Engineer: The surface to be covered lies on an ECF sigma factor. It is mostly helical, with a short loop, and mixes tyrosines and histidines with many charged side chains. The binder is an 87-residue minibinder.

Target sequence: MAYTVGLYTHYIRSLRRAVADMEAEVAEHEQSLALMGVDYSKGAGSGPSRDKLPDGVIRLVQMRERLIDEHGRCDADTAHARKLCRGNDDRWAVWLHKVEGMTYAEVGRQLFVSKATARRMVERGTVSLYYVMPEEWRREMPNALPE

Starting binder: MTVKEEILEALDSDKPLDFSKADHIVDDAFSPGDNDPLSAEQRAAVAEEIKKAVEEIAEERGIEKLSKDEKLFLGVILMAENDYLNR

This is the structural model for those sequences.
Amino acid sequence: MAYTVGLYTHYIRSLRRAVADMEAEVAEHEQSLALMGVDYSKGAGSGPSRDKLPDGVIRLVQMRERLIDEHGRCDADTAHARKLCRGNDDRWAVWLHKVEGMTYAEVGRQLFVSKATARRMVERGTVSLYYVMPEEWRREMPNALPE
Amino acid sequence: MTVKEEILEALDSDKPLDFSKADHIVDDAFSPGDNDPLSAEQRAAVAEEIKKAVEEIAEERGIEKLSKDEKLFLGVILMAENDYLNR
């Protein structure tokens, strides 16, 4: 029970990080192209001018298309998980702790409760989240100990 | 008590493994004082201590000799330390 909820919340956290990393990568690539004097607004895919596009522009268009697709999927799954957690104060403590990465003390400060109460909220919220999270996450996990 | 000793105490308890204990061990390691956030360097050192503790236990006991629940418990510890490290 607690272990599979941990997997679900880790998945949501990992999606958010992956989208943020991709956004940063796109921004860095755009900055490099701007420093070389390439105008992205004009370089997107007109007919014969494709022969003249720098490879960096083509790669940026492809990266942006991937980012839009991944952002859409991440947003849907993240929004669903957040909605499940916001429906209950204990599950909201789980969101703050497991998805936002707050310690129990930090959760307590944000929710105006003690560290010990925040810990109990996370414990109860974990049980509660198990019964409302998507059913595919209730499956038993294989052994996960790394070498 | 060291992180390794806390993990071993949990594994060697006569009670069924409590996976919430894994989260407690890691949270305490990353928050030794209630109001003093760790630096990135300090978080890396804590994460390395936890990884080393898990590796030592797995080596000493033999990975193939650990029960499914013991492997899962150690896996949860590693997942939690990674989440604290990358916050």
């Amino acid at each position: 029970m607690a272990y599979t909820v941990g997997l679900y919340t880790h998945y949501i956290r990992s999606l958010r990080r992956a989208v943020a990393d991709m956004e940063a990568e796109v921004a860095e690539h755009e900055q490099s192209l701007a420093l070389m004097g390439v105008d992205y607004s004009k370089g997107a895919g007109s007919g014969p001018s494709r022969d003249k596009l720098p490879d960096g522009v083509i790669r940026l268009v492809q990266m942006r298309e991937r980012l839009i697709d991944e952002h859409g999927r991440c947003d849907a799954d993240t929004a669903h998980a957040r909605k499940l957690c916001r429906g209950n104060d204990d599950r909201w403590a789980v969101w703050l702790h497991k998805v936002e990465g707050m310690t129990y003390a930090e959760v307590g400060r944000q929710l105006f409760v003690s560290k010990a109460t925040a810990r109990r909220m996370v414990e109860r919220g974990t049980v509660s989240l198990y019964y409302v999270m998507p059913e595919e996450w209730r499956r038993e996990m294989p052994n996960a100990l790394p070498e | 008590m060291t992180v390794k000793e806390e993990i071993l105490e949990a594994l060697d308890s006569d009670k069924p493994l409590d996976f919430s204990k894994a989260d407690h061990i890691v949270d305490d390691a990353f928050s030794p004082g209630d109001n003093d956030p760790l630096s990135a360097e300090q978080r890396a050192a804590v994460a390395e201590e936890i990884k080393k503790a898990v590796e030592e236990i797995a080596e000493e006991r033999g990975i193939e000799k650990l029960s499914k629940d013991e492997k899962l418990f150690l896996g949860v510890i590693l997942m939690a330390e990674n989440d604290y490290l990358n916050r």

Analyst: All structures here come from a model, and the effects on binding are computed from those structures, not measured. Each mutant is compared with the parent sequence, meaning the best design up to that point.

Engineer: What does Asp27Val do, in the binder's second helix?

Analyst: Predicted affinity decreases, so Asp27 stays. The swap trades a carboxylate for a branched hydrophobic group, but the model cannot place either version reliably on the target, so there are no contacts to explain the difference.

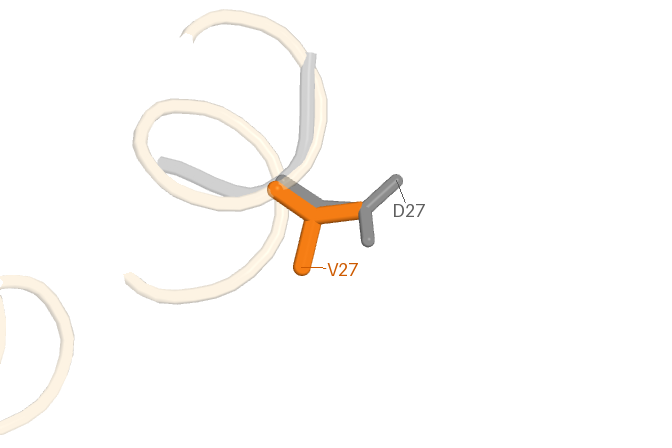
Asp27Val, with the old binder laid onto the new pose and no target residue near enough to draw; close-ups show the old side chain in gray, the new in orange and target residues in blue. Throughout, dashed lines are the polar contacts of just the one model drawn; the text goes by what most predictions agree on, which may be fewer bonds.

Engineer: And Val76Phe, in the fourth helix?

Analyst: This mutant outperforms the start in silico and becomes the parent sequence. The binder now has a credible placement, with Phe76 resting against the target's Tyr3 and Gly6. Glycine leaves a hollow on a helix surface, and a phenyl ring plausibly reaches into it and meets the neighbouring tyrosine where valine falls short.

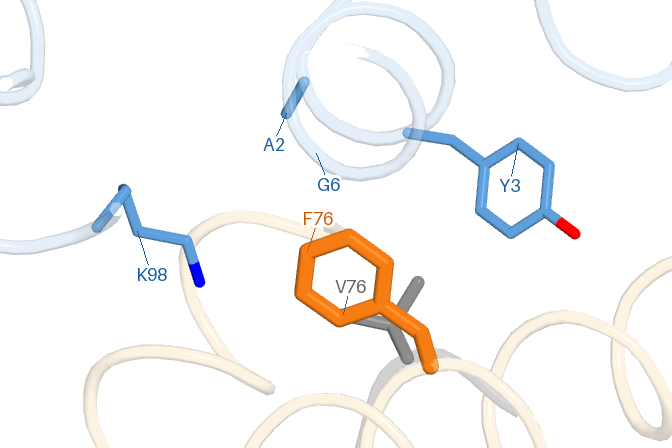
Val76Phe, with target residues Ala2, Tyr3, Gly6 and Lys98.

Engineer: Lys52Glu reverses a charge in the third helix. What follows?

Analyst: It is predicted to be neutral, and Lys52 is retained. Neither side chain has a lasting contact with the target. Elsewhere the binder's Asp34 gains a backbone hydrogen bond to target Arg109, with no evident advantage.

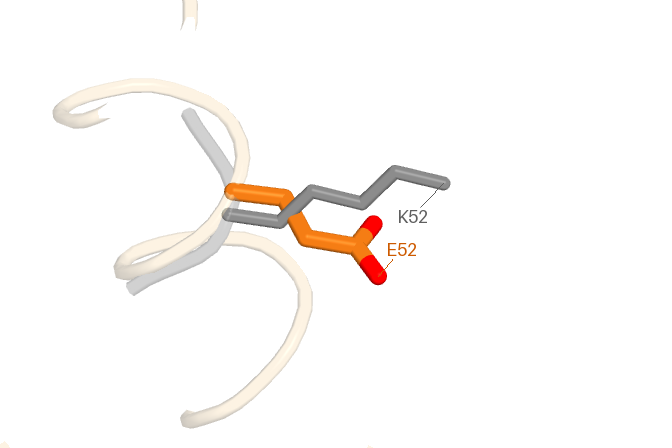
Lys52Glu, with no target residue near enough to draw.

Engineer: What about Lys21Glu/Tyr84Arg, in the second and fourth helices?

Analyst: Predicted affinity increases, and both swaps are carried forward. Lys21 has no stable partner, whereas Glu21 forms a salt bridge with target Arg119. Tyr84 lies against target Thr103, while Arg84 hydrogen bonds to the side chain and backbone of target His97. The binder's His24 also shifts its hydrogen bond from target Glu123 to Arg119, and its Asp34 gains the backbone bond to target Arg109. Both new residues look chemically well matched, but they arrive together, so neither can take the credit alone.

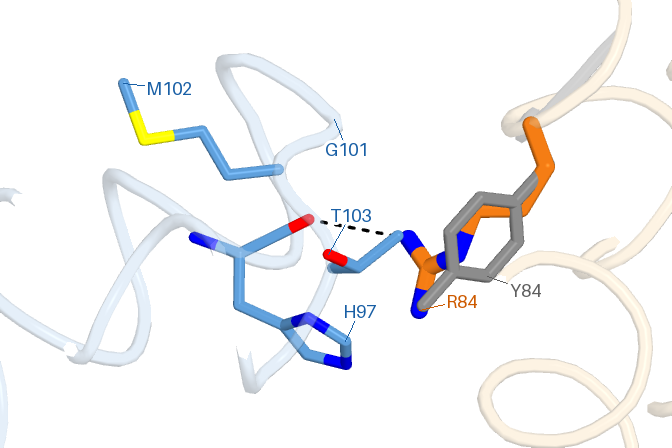
Tyr84Arg, with target residues His97, Gly101, Met102 and Thr103.

Engineer: How does Leu72Gln fare, in the fourth helix?

Analyst: Predicted affinity is essentially unchanged, so Leu72 remains. Glutamine leans on target Tyr3 as leucine does, though the binder's Phe76 loses touch with target Gly6. This contact seems to accept a polar side chain of similar size.

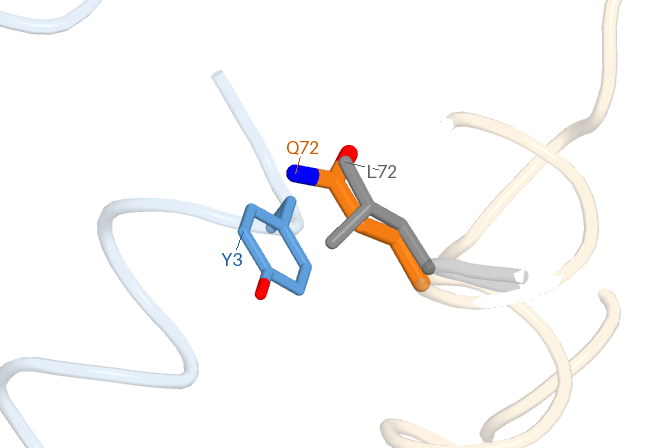
Leu72Gln beside target Tyr3.

Engineer: What happens with Asp23Thr, in the second helix?

Analyst: By the model, this mutant is far less likely to bind, and it is dropped. Asp23 hydrogen bonds to the target's His97 and Tyr104, sits against that histidine and forms a salt bridge with target Lys98. With threonine, no dependable complex emerges. A neutral hydroxyl probably cannot stand in for a carboxylate serving all those partners.

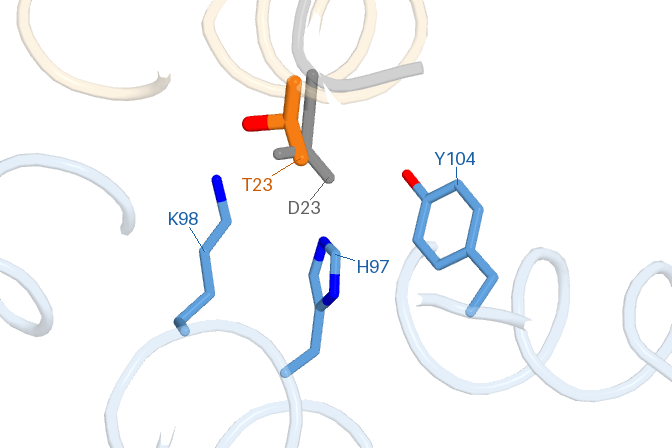
Asp23Thr laid onto the earlier design's pose, with target His97, Lys98 and Tyr104.

Engineer: And Ser31Tyr, in the loop after that helix?

Analyst: It is predicted to be strongly deleterious, so serine stays. Ser31 nestles against target Thr103, and with tyrosine the binder's placement becomes uncertain. A bulky, rigid ring may be hard to accommodate where the loop meets the target.

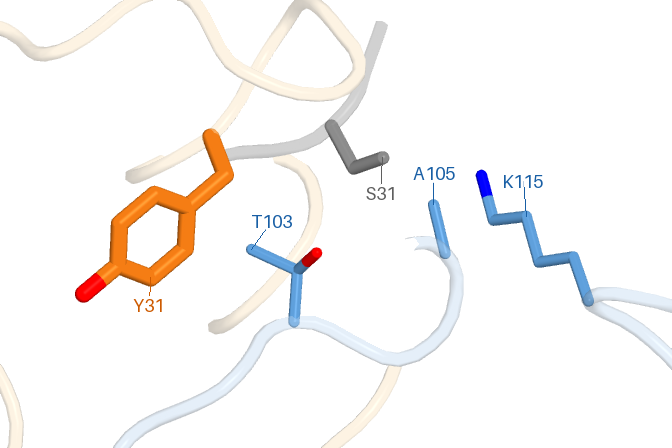
Ser31Tyr, with target Thr103, Ala105 and Lys115.

Engineer: What does Asp34Pro do in the same loop?

Analyst: Predicted affinity decreases sharply, and Asp34 is kept. The aspartate residue makes a backbone hydrogen bond to target Arg109, while the proline mutant has no well-defined binding arrangement. Proline restricts the backbone and lacks an amide hydrogen, so it may disturb the loop shape that supports this bond.

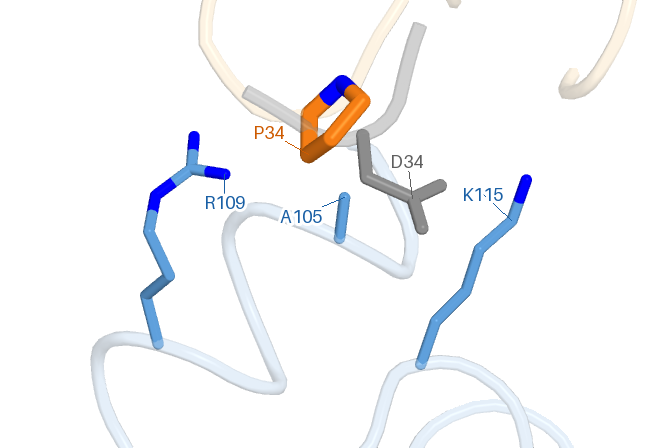
Asp34Pro, with target Ala105, Arg109 and Lys115.

Engineer: How about Ser20Asn, in the second helix?

Analyst: The swap is predicted to be beneficial and joins the parent sequence. Serine only grazes the target's Ala2, Tyr104 and Glu123, whereas asparagine settles against Glu123. Its extra reach may explain the gain, which comes even though binder Asp23 loses its salt bridge to target Lys98 and binder Arg84 its bond to the backbone of target His97.

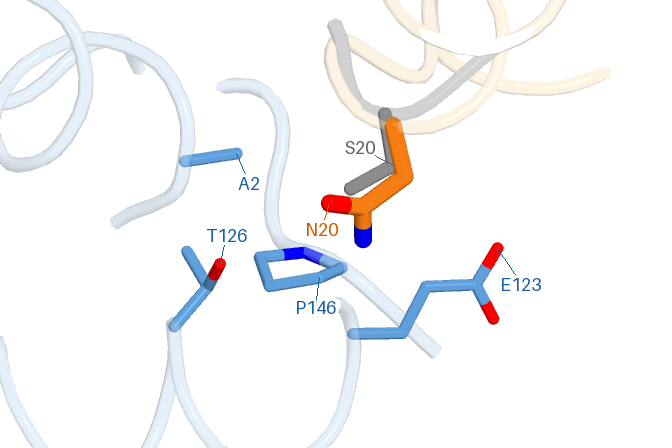
Ser20Asn, with target Ala2, Glu123, Thr126 and Pro146.

Engineer: What comes of Asn86Trp, at the end of the fourth helix?

Analyst: It performs about level with the parent sequence in silico and is not adopted. Asn86 makes backbone hydrogen bonds to target Arg13 and Arg17. Tryptophan keeps the bond to Arg13 and lies against Arg17 instead, apparently an even trade.

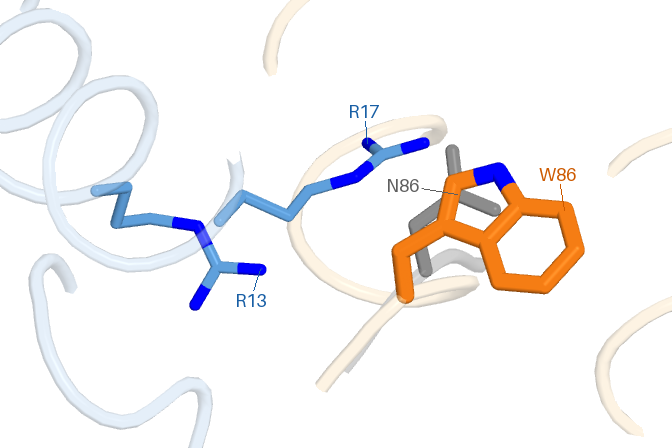
Asn86Trp, with target Arg13 and Arg17.

Engineer: And Phe19Gln, in the second helix?

Analyst: Predicted affinity is much lower, so Phe19 stays. Its ring presses against the target's Ala2 and Tyr3, and with glutamine the model finds no convincing fit. Phe19 and the binder's Phe76 probably form a hydrophobic patch around that tyrosine, which an amide at position 19 cannot sustain.

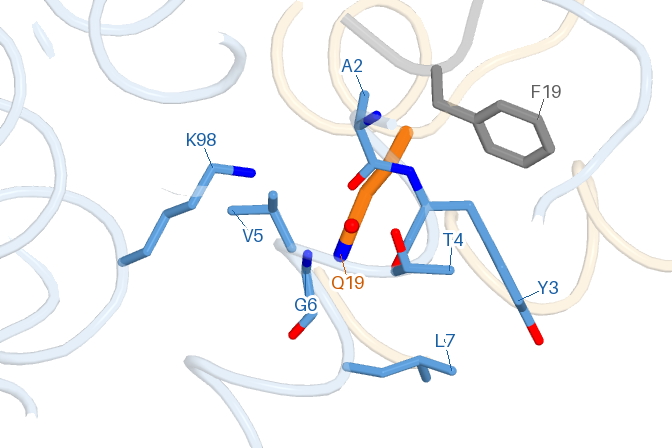
Phe19Gln laid onto the earlier design's pose, with target Ala2 through Leu7 and Lys98.

Engineer: Back in the loop, what does Ser31Gln give?

Analyst: It is predicted to be neutral, and Ser31 remains. Glutamine preserves the contact with target Thr103, adds a hydrogen bond to it and makes a backbone hydrogen bond to target Lys115. Exposed hydrogen bonds compete with water, which may be why they add little. Since glutamine fits, tyrosine's problem is more likely its broad, stiff ring than simply being larger than serine.

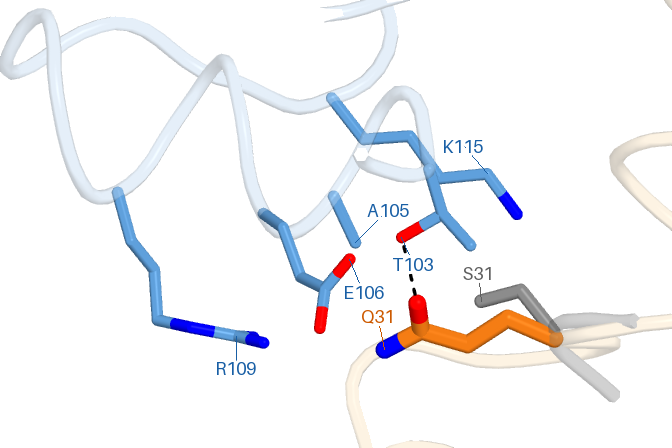
Ser31Gln, with target Thr103, Ala105, Glu106, Arg109 and Lys115.

Engineer: What about the charge reversal Arg84Glu, in the fourth helix?

Analyst: The mutant underperforms in silico, so arginine is retained. Arg84 hydrogen bonds to target His97, but glutamate merely brushes that residue and target Gly101. Binder Met79 also loses contact with target Gly6, although binder Asp23 regains its salt bridge to target Lys98. The position seems to suit a long hydrogen-bond donor better than a shorter acid.

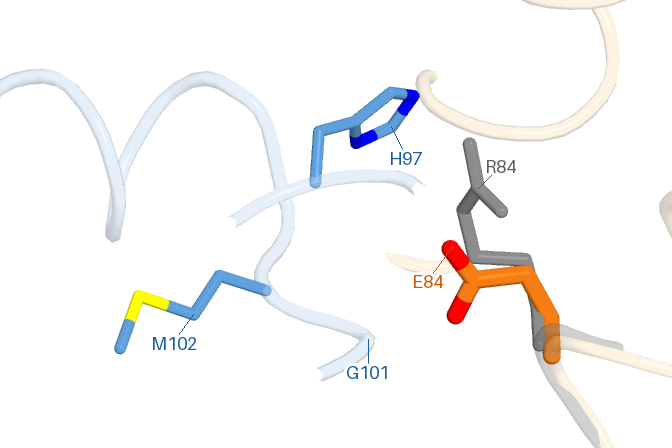
Arg84Glu, with target His97, Gly101 and Met102.

Engineer: How does His24Asp/Met79Trp do, across the second and fourth helices?

Analyst: Predicted affinity decreases greatly, and neither swap is kept. In the parent sequence, His24 lies against target Tyr104 and Arg119 and hydrogen bonds to the arginine, while Met79 fits against target Gly6, Leu7 and His10. The mutant cannot be placed with any certainty. Losing the histidine ring, crowding the methionine site or both could be responsible.

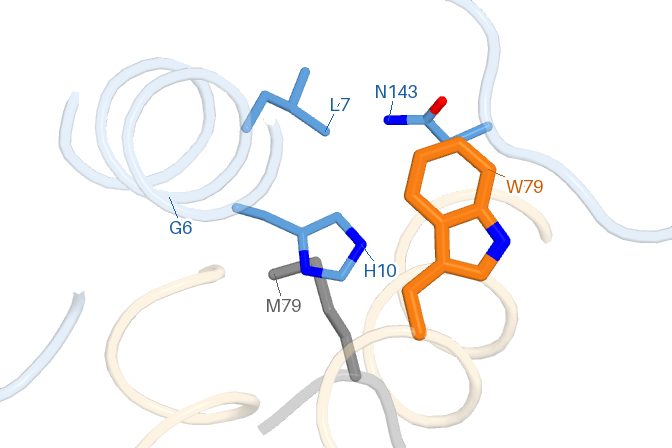
Met79Trp, with target Gly6, Leu7, His10 and Asn143.

Engineer: And His24Phe/Met79Tyr, at those positions?

Analyst: This pair is also predicted to be strongly deleterious and is discarded. The contacts of His24 and Met79 again give way to an unresolved interface. Phenylalanine keeps a ring but cannot make histidine's hydrogen bond, and tyrosine is less pliable than methionine. Both mutants change both positions, so the blame cannot be assigned to either.

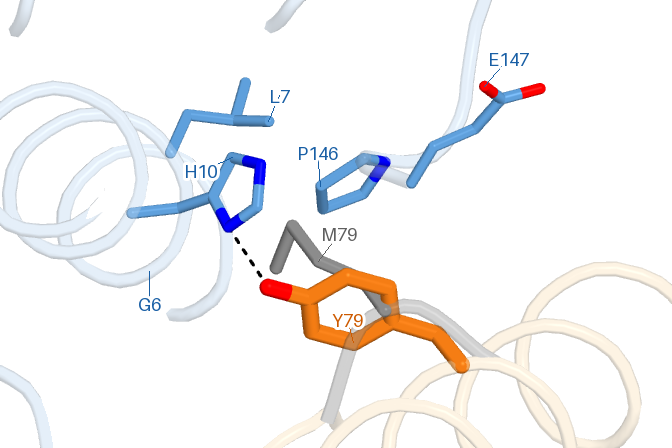
Met79Tyr, with target Gly6, Leu7, His10, Pro146 and Glu147.

Engineer: What does Asp27Ser do in the second helix?

Analyst: Predicted affinity is lower, and Asp27 stays. Aspartate now sits against the target's His97, Thr103 and Tyr104 and hydrogen bonds to the Tyr104 backbone. Serine only rests against Tyr104. Nearby, binder Asn20 and Asp23 stop pressing on target Glu123 and His97, respectively. Binder His24 moves from lying against target Tyr104 to lying against Glu123, hydrogen bonding to both. With valine also unfavorable, the carboxylate may be what seats this helix.

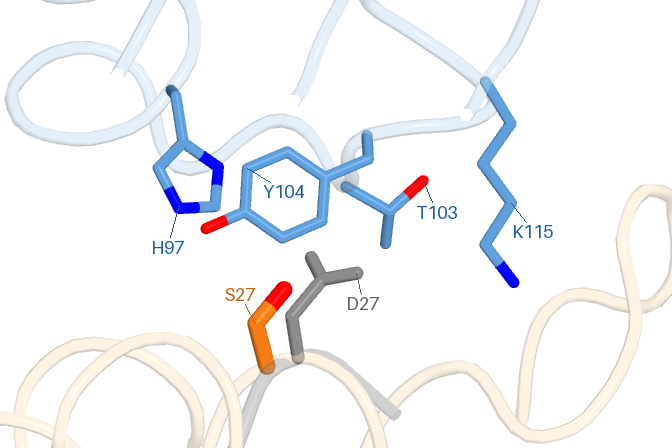
Asp27Ser, with target His97, Thr103, Tyr104 and Lys115.

Engineer: How about Asp83Ile, in the fourth helix?

Analyst: Predicted affinity hardly moves, so Asp83 remains. Aspartate touches target His10 and Arg13, with a hydrogen bond to the former and a salt bridge and backbone bond to the latter. Isoleucine just leans on Arg13, and binder Met79 loses target Leu7. However, binder Arg84 gains bonds to the backbones of target His97 and Gly101, and binder Arg87 meets target Met102. These gains may offset the losses.

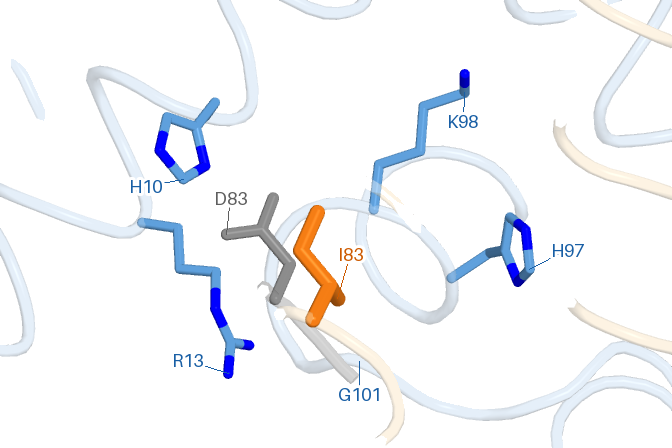
Asp83Ile, with target His10, Arg13, His97, Lys98 and Gly101.

Engineer: What follows from Ala80Val, in the same helix?

Analyst: By the model, this mutant is more likely to bind, and it becomes the parent sequence. Neither residue contacts the target consistently, so the effect looks indirect. Binder Asp23 recovers its salt bridge with target Lys98, and binder Arg84 settles against target His97 and bonds to its backbone again. Valine may fill space within the binder and steady those neighbours, though the contacts do not establish that.

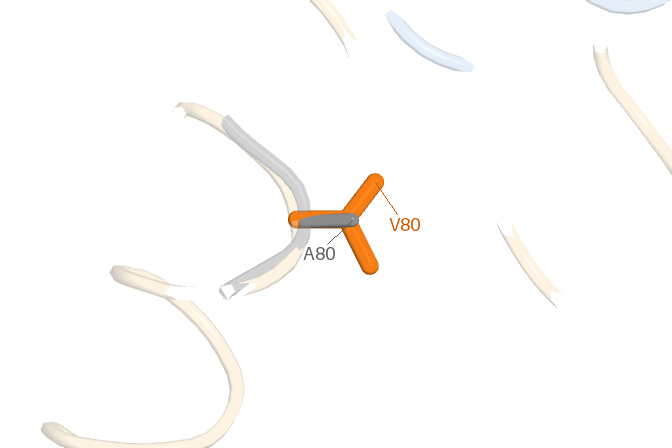
Ala80Val, with no target residue near enough to draw.

Engineer: And Asn35Ser, in the loop after the second helix?

Analyst: It is predicted to be neutral, and Asn35 stays. Both residues only skim target Arg109, so there is probably little to gain or lose by shortening the side chain.

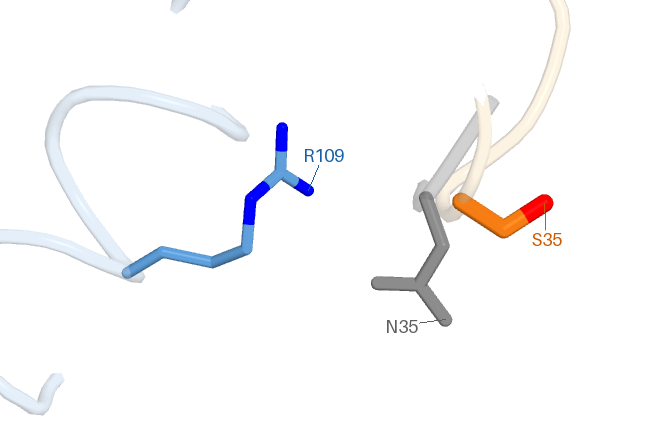
Asn35Ser beside target Arg109.

Engineer: Which design comes out best overall?

Analyst: The one carrying Ser20Asn/Lys21Glu/Val76Phe/Ala80Val/Tyr84Arg. Its predicted affinity is far higher than that of the start, and its interface is modelled with confidence.

Final binder: MTVKEEILEALDSDKPLDFNEADHIVDDAFSPGDNDPLSAEQRAAVAEEIKKAVEEIAEERGIEKLSKDEKLFLGFILMVENDRLNR

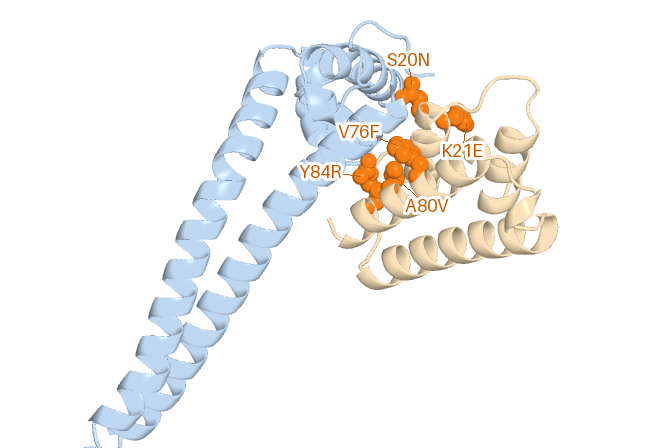
The whole final complex, with the target in pale blue, the binder in pale orange and the side chains that differ from the start as orange spheres.

Engineer: So what does this target want from a binder?

Analyst: The predictions favor a hydrophobic patch beside a polar network. For the patch, they favor phenylalanines at binder positions 19 and 76, around target Tyr3. For the network, they favor aspartates at 23 and 27, facing the target's His97 and Tyr104, and a long donor such as arginine at 84, reaching that same histidine. Asparagine at 20 and valine at 80 each add a predicted benefit, the latter without a steady target contact. Glutamate at 21 complements target Arg119, though its own share is unknown.

The predictions disfavor glutamine at binder position 19, removing either of those aspartates, glutamate at 84, and tyrosine at 31 or proline at 34 in the loop. They also disfavor replacing the binder's His24 while putting a large aromatic in place of its Met79. Binder positions 35, 52, 72, 83 and 86 tolerate the swaps tried, as 31 tolerates glutamine, but with no predicted gain.